# Nanobody design against a RelE/ParE family toxin

The target is a type II toxin-antitoxin system RelE/ParE family toxin from Pseudomonadota.

Target sequence: MRIVRTTLFERSLRKLGASAADLEKLEADIAANPDAGDVIQGLRGARKARFSMAGRGKSGGGRAIYVLVVKKDVAYLLLAYSKKDQADLSPAQRKLLVEIVKELTDG

Starting nanobody, numbered sequentially along the chain: QVQLQESGGGLVQAGGSLRLSCAASGSIVRNYITTWYRQAPGKQREWVATMLRSLITLYASSVEGRFTLSRDNAKNTVYLQMNSLKPEDTAVYYCNLWNKRDDYWGQGTQVTVSS

This is the structural model for those sequences.
């Protein structure tokens, strides 16, 4: 399973202060078990994976939103957020993700 | 039958620009997701960019701000505009049109960026 980092994901991750090592572990975990992430209701099969952020003075509670495109053997990383910043996706984030995921999974 | 023809590759100096074209026959490009991949010698094929049918675009971080996908429905062609080219952009570039049912590939076009 190939992992694809989108620019959208990279921007959201940069705001969280995640290290390169944190991202490498997240990608390895998804690649090893792509189906392990929780399916998000209402996002047409997008999944949510947890990841830790090794920040000095902060405990990491990151979430990564990704979608599996099985036909292409690819997982698209779409968005990252911290549970400290938001409990769930915003309405605007949900709207954007639904559009992206629908096309990537339904074609 | 569906055929994709990439064009617009070639040799360019670093800092230069190229526009790759992917013209389709036997299908209508606006009905497909467009993905560009590239492959340098001895390396794995690398994802470059994806354009959804709705024109939402997703880019690899390595090309962000330098590459732009677009679609011209009248010419039945998709484009990859490549600006500020670097030697590490040297590769064969492949156009891929796909959806739930179909998955079409071009033969590739060589891009060579010299220092």
């Amino acid at each position: 399973m190939r992992i694809v980092r989108t620019t959208l994901f990279e921007r959201s991750l940069r705001k969280l202060g995640a290290s390169a090592a944190d991202l490498e572990k997240l990608e390895a975990d998804i690649a090893a078990n792509p189906d392990a992430g929780d399916v998000i209701q209402g996002l047409r099969g997008a999944r949510k994976a947890r990841f830790s952020m090794a920040g000095r003075g902060k405990s990491g509670g990151g979430r990564a939103i990704y979608v599996l495109v099985v036909k292409k053997d690819v997982a698209y990383l779409l968005l990252a957020y911290s549970k400290k910043d938001q409990a769930d996706l915003s309405p605007a984030q949900r709207k954007l993700l639904v559009e992206i995921v629908k096309e990537l999974t339904d074609g | 039958q569906v055929q994709l023809q990439e064009s617009g590759g070639g040799l360019v100096q670093a800092g230069g620009s190229l526009r790759l074209s992917c013209a389709a026959s036997g299908s209508i490009v606006r009905n497909y997701i467009t993905t560009w991949y590239r492959q340098a010698p001895g390396k794995q094929r690398e994802w470059v960019a994806t354009m959804l049918r709705s024109l939402i675009t997703l880019y690899a971080s390595s090309v962000e701000g330098r590459f732009t996908l677009s679609r011209d429905n009248a010419k039945n062609t998709v484009y990859l505009q490549m600006n500020s080219l670097k030697p590490e952009d040297t590769a064969v570039y492949y156009c891929n049109l796909w959806n739930k049912r179909d998955d079409y590939w071009g033969q590739g076009t060589q891009v060579t960026v010299s220092s």

All structures here are predicted, and all effects on binding are computed from them rather than measured.

Step 1. Changing the binder's Thr50 to Asn, in CDR2, is predicted to be neutral. Both side chains hydrogen-bond to the target's Tyr76, so Asn appears to fill the same role. Elsewhere, binder Glu64 gains a salt bridge to target Arg14, while contacts with target Thr6 and Thr7 are lost. The starting design remains the template.

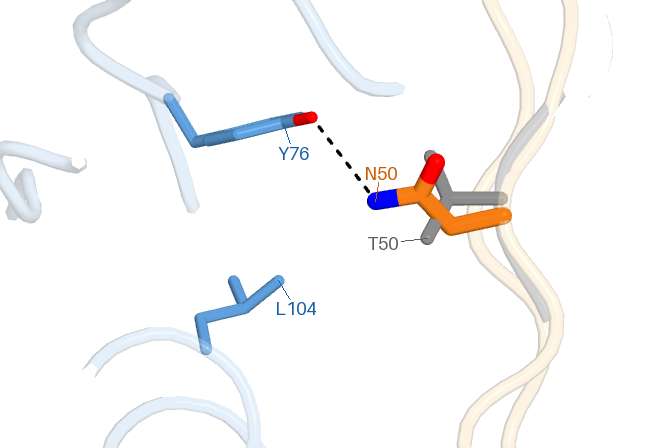
Thr50 to Asn near target Tyr76 and Leu104, with the old side chain gray, the new one orange and target residues blue. In every panel, a dashed line is a polar contact in that particular model; some don't hold up in repeat predictions, and the text doesn't count them.

Step 2. Ile33 to Gly in CDR1, with Tyr59 to Phe in CDR2, is predicted to be strongly deleterious. Ile33 rests against target Glu103 and Gly107 in the template, and the Tyr59 backbone bonds to target Thr7. The variant has no reliable pose. Gly removes a packing side chain whereas Phe removes only a hydroxyl, making Gly the likelier cause, but the two are not separated.

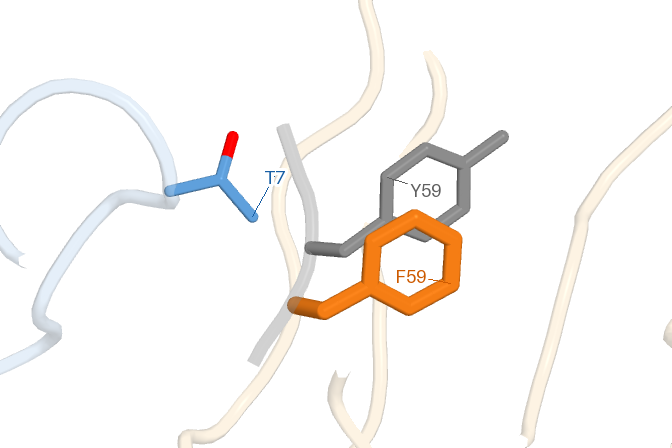
Tyr59 to Phe beside target Thr7.

Step 3. Trp98 to Phe, in CDR3, underperforms badly in silico. Trp98 lies against the target's Val69, Lys72 and Leu104, and with Phe the binder cannot be placed confidently. The smaller ring probably covers too little of this largely nonpolar patch.

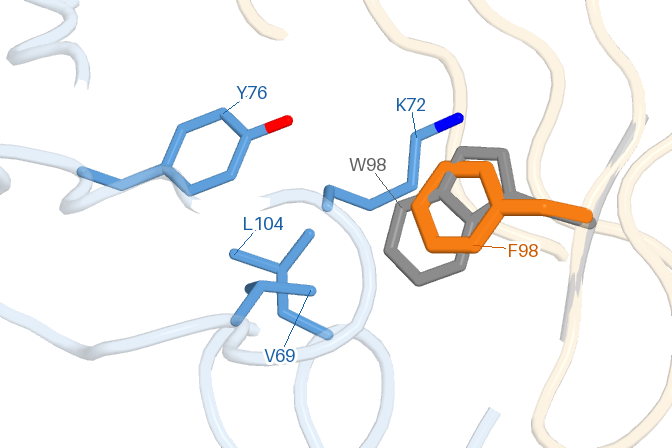
Trp98 to Phe among target Val69, Lys72, Tyr76 and Leu104.

Step 4. With Ile33 to Val and, in CDR2, Ser54 to Asn, the design comes out far behind in the prediction. No dependable complex emerges. Val shortens the side chain that meets target Glu103 and Gly107, while Asn replaces a serine whose backbone and hydroxyl both bond to Glu103. Either could upset the fit at the target's C-terminal end.

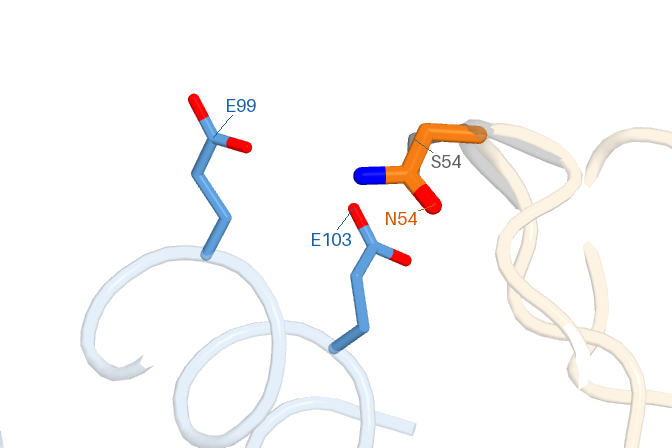
Ser54 to Asn near target Glu99 and Glu103.

Step 5. Thr50 to Ser leaves the predicted outcome essentially unchanged. Ser makes no steady contact, so the hydrogen bond to target Tyr76 goes, as do some contacts with target Thr6, Thr7 and Leu104. Binder Ser61 gains a main-chain bond with target Arg5, and Glu64 pairs with target Arg14. The Tyr76 bond thus seems replaceable. The template stays as it is.

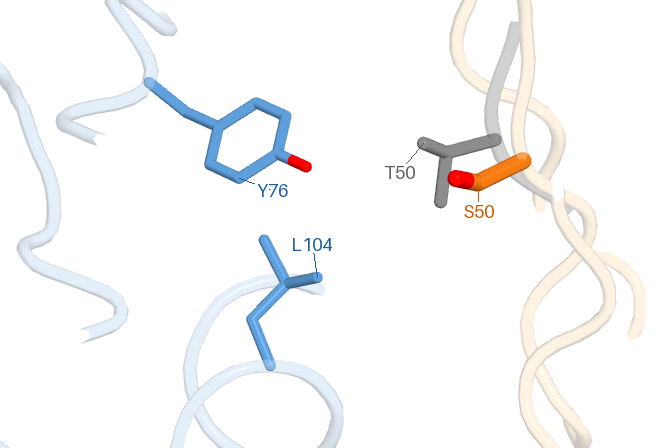
Thr50 to Ser near target Tyr76 and Leu104.

Step 6. Arg53 to Tyr in CDR2, with Asp103 to Ser in CDR3, is expected to hurt severely. In the template, Arg53 forms a salt bridge with target Glu103 and bonds to the backbone of Gly107, while the binder's Asp103 pairs with target Lys72. The variant gives no trustworthy pose. Removing both complementary charges is a plausible reason, though their shares are unknown.

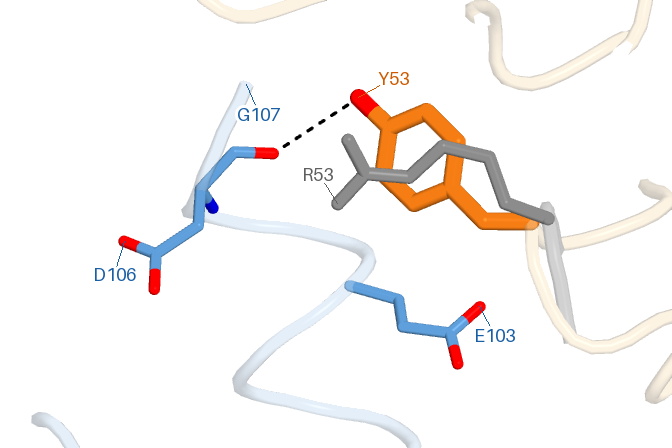
Arg53 to Tyr near target Glu103, Asp106 and Gly107.

Step 7. Leu58 to Ile, in CDR2, is predicted to be highly deleterious. Leu58 fits between target Thr6 and Ile100, and the Ile variant finds no convincing placement. The two side chains have the same volume, so the likely problem is shape, as Ile branches closer to the backbone.

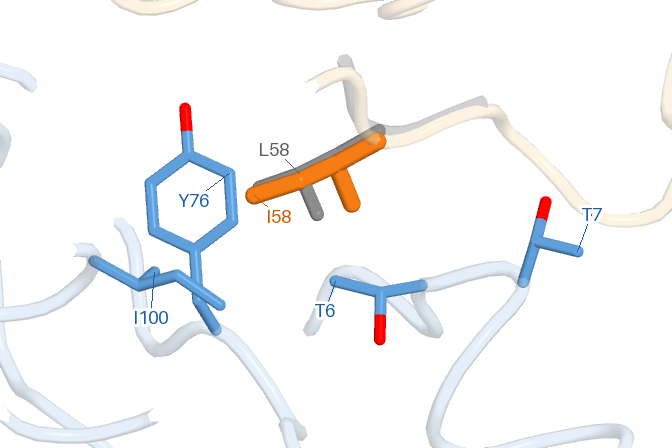
Leu58 to Ile among target Thr6, Thr7, Tyr76 and Ile100.

Step 8. Leu55 to Gly in CDR2, with Trp98 to Asp, falls far behind in the prediction. The pose becomes uncertain. Leu55 has no steady target contact to lose, although Gly may loosen its loop. Asp puts a small, charged group where Trp covers target Val69 and Leu104, which could be enough to explain the result given step 3.

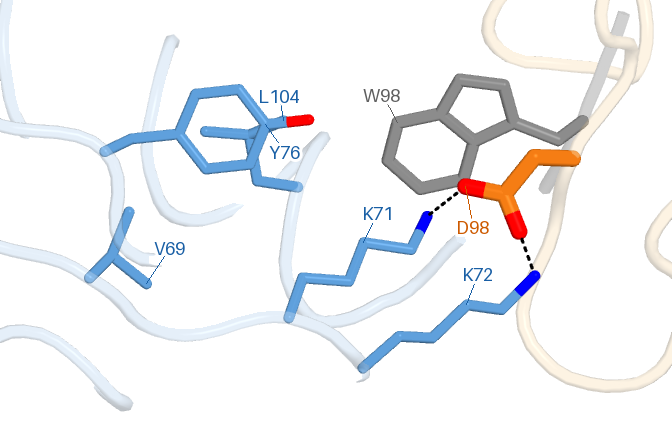
Trp98 to Asp among target Val69, Lys71, Lys72, Tyr76 and Leu104.

Step 9. On changing Ile33 to Phe, the modelled interface deteriorates sharply. The Ile contacts with target Glu103 and Gly107 give way to a complex with no reliable pose. The ring may be too bulky here. Since the variants containing Gly and Val also fare poorly, this site may require a close match in size and shape.

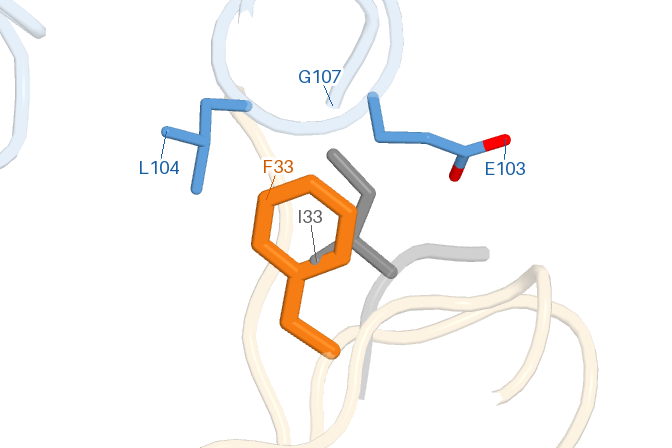
Ile33 to Phe near target Glu103, Leu104 and Gly107.

Step 10. Arg53 to Lys, with Arg101 to Tyr in CDR3, outperforms the template in silico. Lys53 keeps the hydrogen bonds to target Glu103 and Gly107, but packs against Glu103 in place of the salt bridge. Position 101 only grazes target Lys71, before and after. Binder Leu58 gains contact with target Tyr76, and binder Lys100 loses its contact with target Asp106. These changes do not clearly assign the gain to either substitution, and both enter the template.

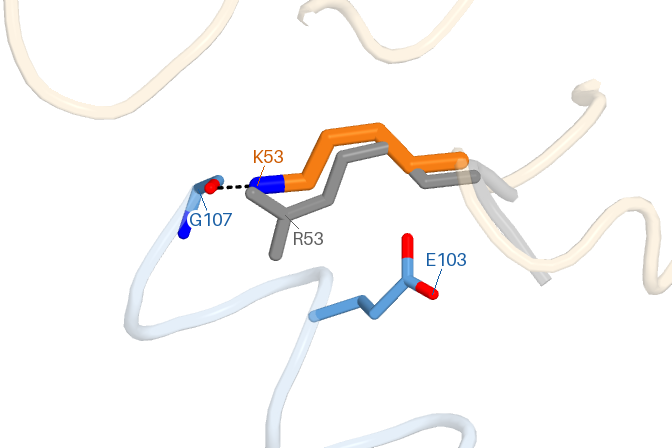
Arg53 to Lys beside target Glu103 and Gly107.

Step 11. Leu58 to Phe, with Tyr101 to Pro, underperforms by a wide margin in silico. Leu58 sits among target Thr6, Tyr76 and Ile100, Tyr101 has only marginal contact, and the variant cannot be positioned with confidence. Phe may crowd the Leu58 site, or Pro may distort CDR3.

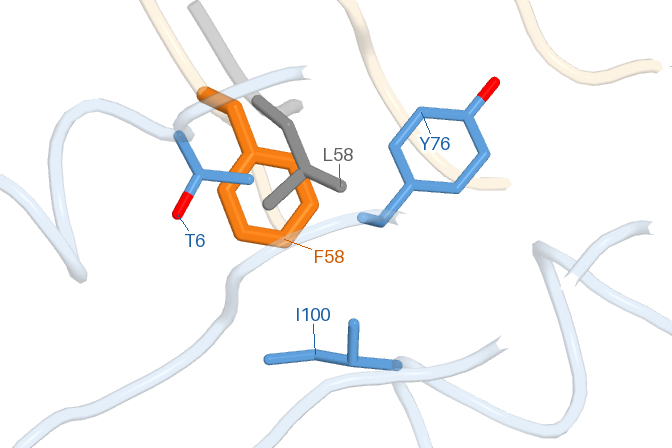
Leu58 to Phe among target Thr6, Tyr76 and Ile100.

Step 12. Ser54 to Thr, with Asp103 to Ser, is predicted to be strongly deleterious. Thr54 keeps the backbone bond to target Glu103 but loses the side-chain bond, and Ser103 gives up the packing on target Lys71 and the salt bridge with Lys72. The binder shifts: its Thr57 now bonds to target Thr7, while its Trp47 leaves target Thr6 and Tyr76 and its Thr50 releases Tyr76. Either lost polar anchor could allow this movement.

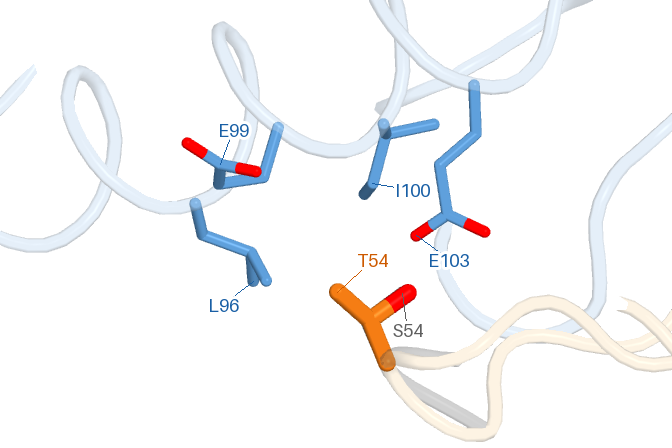
Ser54 to Thr near target Leu96, Glu99, Ile100 and Glu103, with the old binder laid onto the new pose.

Step 13. Trp98 to His is expected to hurt greatly. His holds none of the Trp contacts with target Val69, Lys72 and Leu104. The binder moves much as in step 12, gaining bonds from Thr57 to target Thr7 and losing the same Trp47 and Thr50 contacts. Together with the Phe and Asp variants, this suggests that the full indole ring helps fix the binder's orientation.

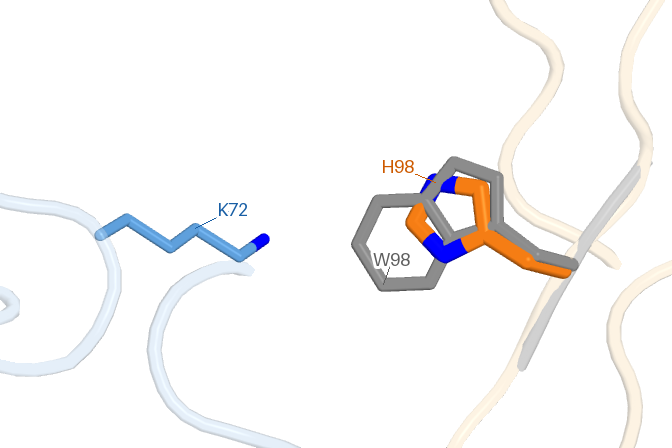
Trp98 to His near target Lys72, with the old binder laid onto the new pose.

Step 14. With Tyr59 to Asp, the modelled interface improves. Tyr59 engages target Thr7 only through the backbone, whereas Asp keeps that pairing and adds further hydrogen bonding, including from its side chain. A short acceptor appears to suit this threonine, enough to outweigh the loss of backbone bonds from binder Asn99 and Lys100 to target Lys71. Asp59 joins the template.

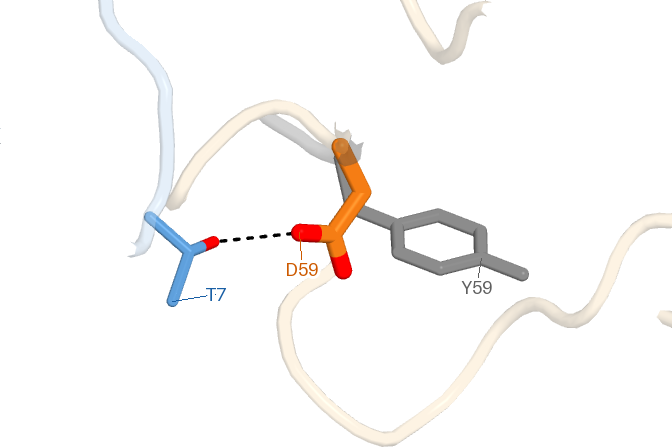
Tyr59 to Asp beside target Thr7.

Step 15. Leu52 to Phe with Leu58 to Ile, both in CDR2, comes out behind in the prediction. Phe52 meets the same target residues as Leu: Ile100, Glu103 and Leu104. Ile58 keeps target Tyr76 but trades Ile100 for Thr6. CDR3 regains backbone bonds to target Lys71, while binder Thr50 and Asp59 lose bonds to target Tyr76 and Thr7, respectively. Step 7 makes Ile58 the likelier culprit, though Phe52 is not tested alone.

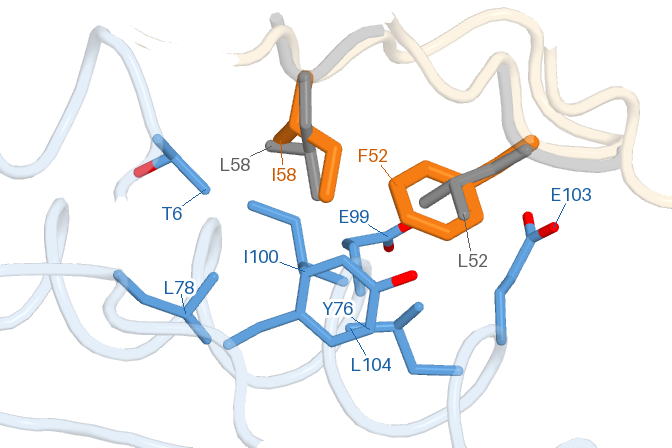
Leu52 to Phe and Leu58 to Ile, with target Thr6, Tyr76, Ile100, Glu103 and Leu104 among the residues drawn.

Step 16. Tyr32 to Ser in CDR1, with Asp102 to Trp in CDR3, is predicted to be beneficial. Position 32 has no steady target contact in either form, position 102 only brushes target Lys71, and binder Asn99 loses its packing on target Gly107. The contacts do not explain the gain, which may come from loop conformation. Both substitutions are carried into the template.

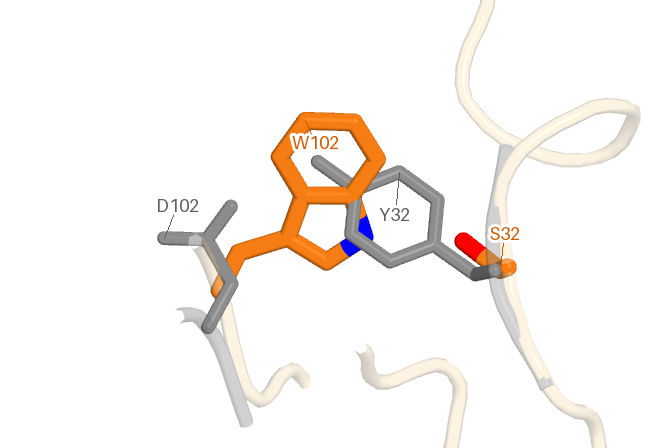
Asp102 to Trp and Tyr32 to Ser, with no target residue close enough to be drawn.

Step 17. Changing Tyr101 back to Arg underperforms in silico. Neither residue makes a steady target contact, so the effect is probably indirect, perhaps through loop shape or repulsion from the target's Lys71 and Lys72. The result suggests that Tyr101 contributes to the gain in step 10, and it stays in the template.

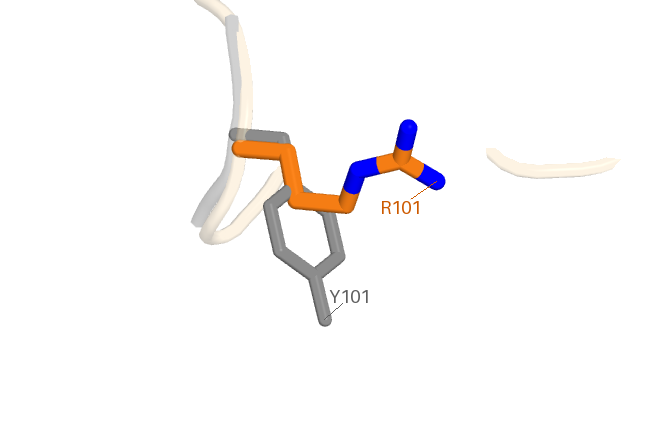
Tyr101 to Arg, with no target residue close enough to be drawn.

The best design is the template from step 16, which carries Tyr32 to Ser, Arg53 to Lys, Tyr59 to Asp, Arg101 to Tyr and Asp102 to Trp. It comes out far ahead of the starting design in the prediction, and its interface is modelled with confidence.

Final sequence: QVQLQESGGGLVQAGGSLRLSCAASGSIVRNSITTWYRQAPGKQREWVATMLKSLITLDASSVEGRFTLSRDNAKNTVYLQMNSLKPEDTAVYYCNLWNKYWDYWGQGTQVTVSS

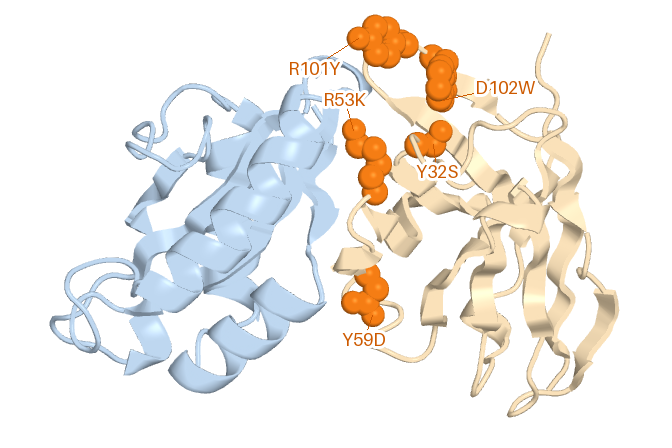
The final complex, with the target pale blue, the binder pale orange and the side chains that differ from the start as orange spheres.

The predictions favor closely fitted nonpolar side chains at the center of this interface. The binder's Trp98 covers target Val69, Lys72 and Leu104, Leu58 fits against target Tyr76, Leu78 and Ile100, and Ile33 meets target Gly107. Binder Trp47, never varied, packs on target Val4, Thr6 and Tyr76, while Leu52 and Ile56 line the target helix around Ile100.

Around this core, the predictions favor short polar or charged partners: binder Asp59 for target Thr7, Ser54 for target Glu103 and Asp103 for target Lys72, although the last two are only changed in combination. Lys53 retains the bonds to target Glu103 and Gly107 without needing a salt bridge, and position 50 accepts Thr, Asn or Ser. Away from close contact, Tyr101 is preferred to Arg, and Ser32 and Trp102 are favored as a pair. The changes to avoid, on these predictions, are a smaller residue at binder position 98, a bulky ring at 33, and a reshaped side chain at 58, even one as similar to Leu as Ile.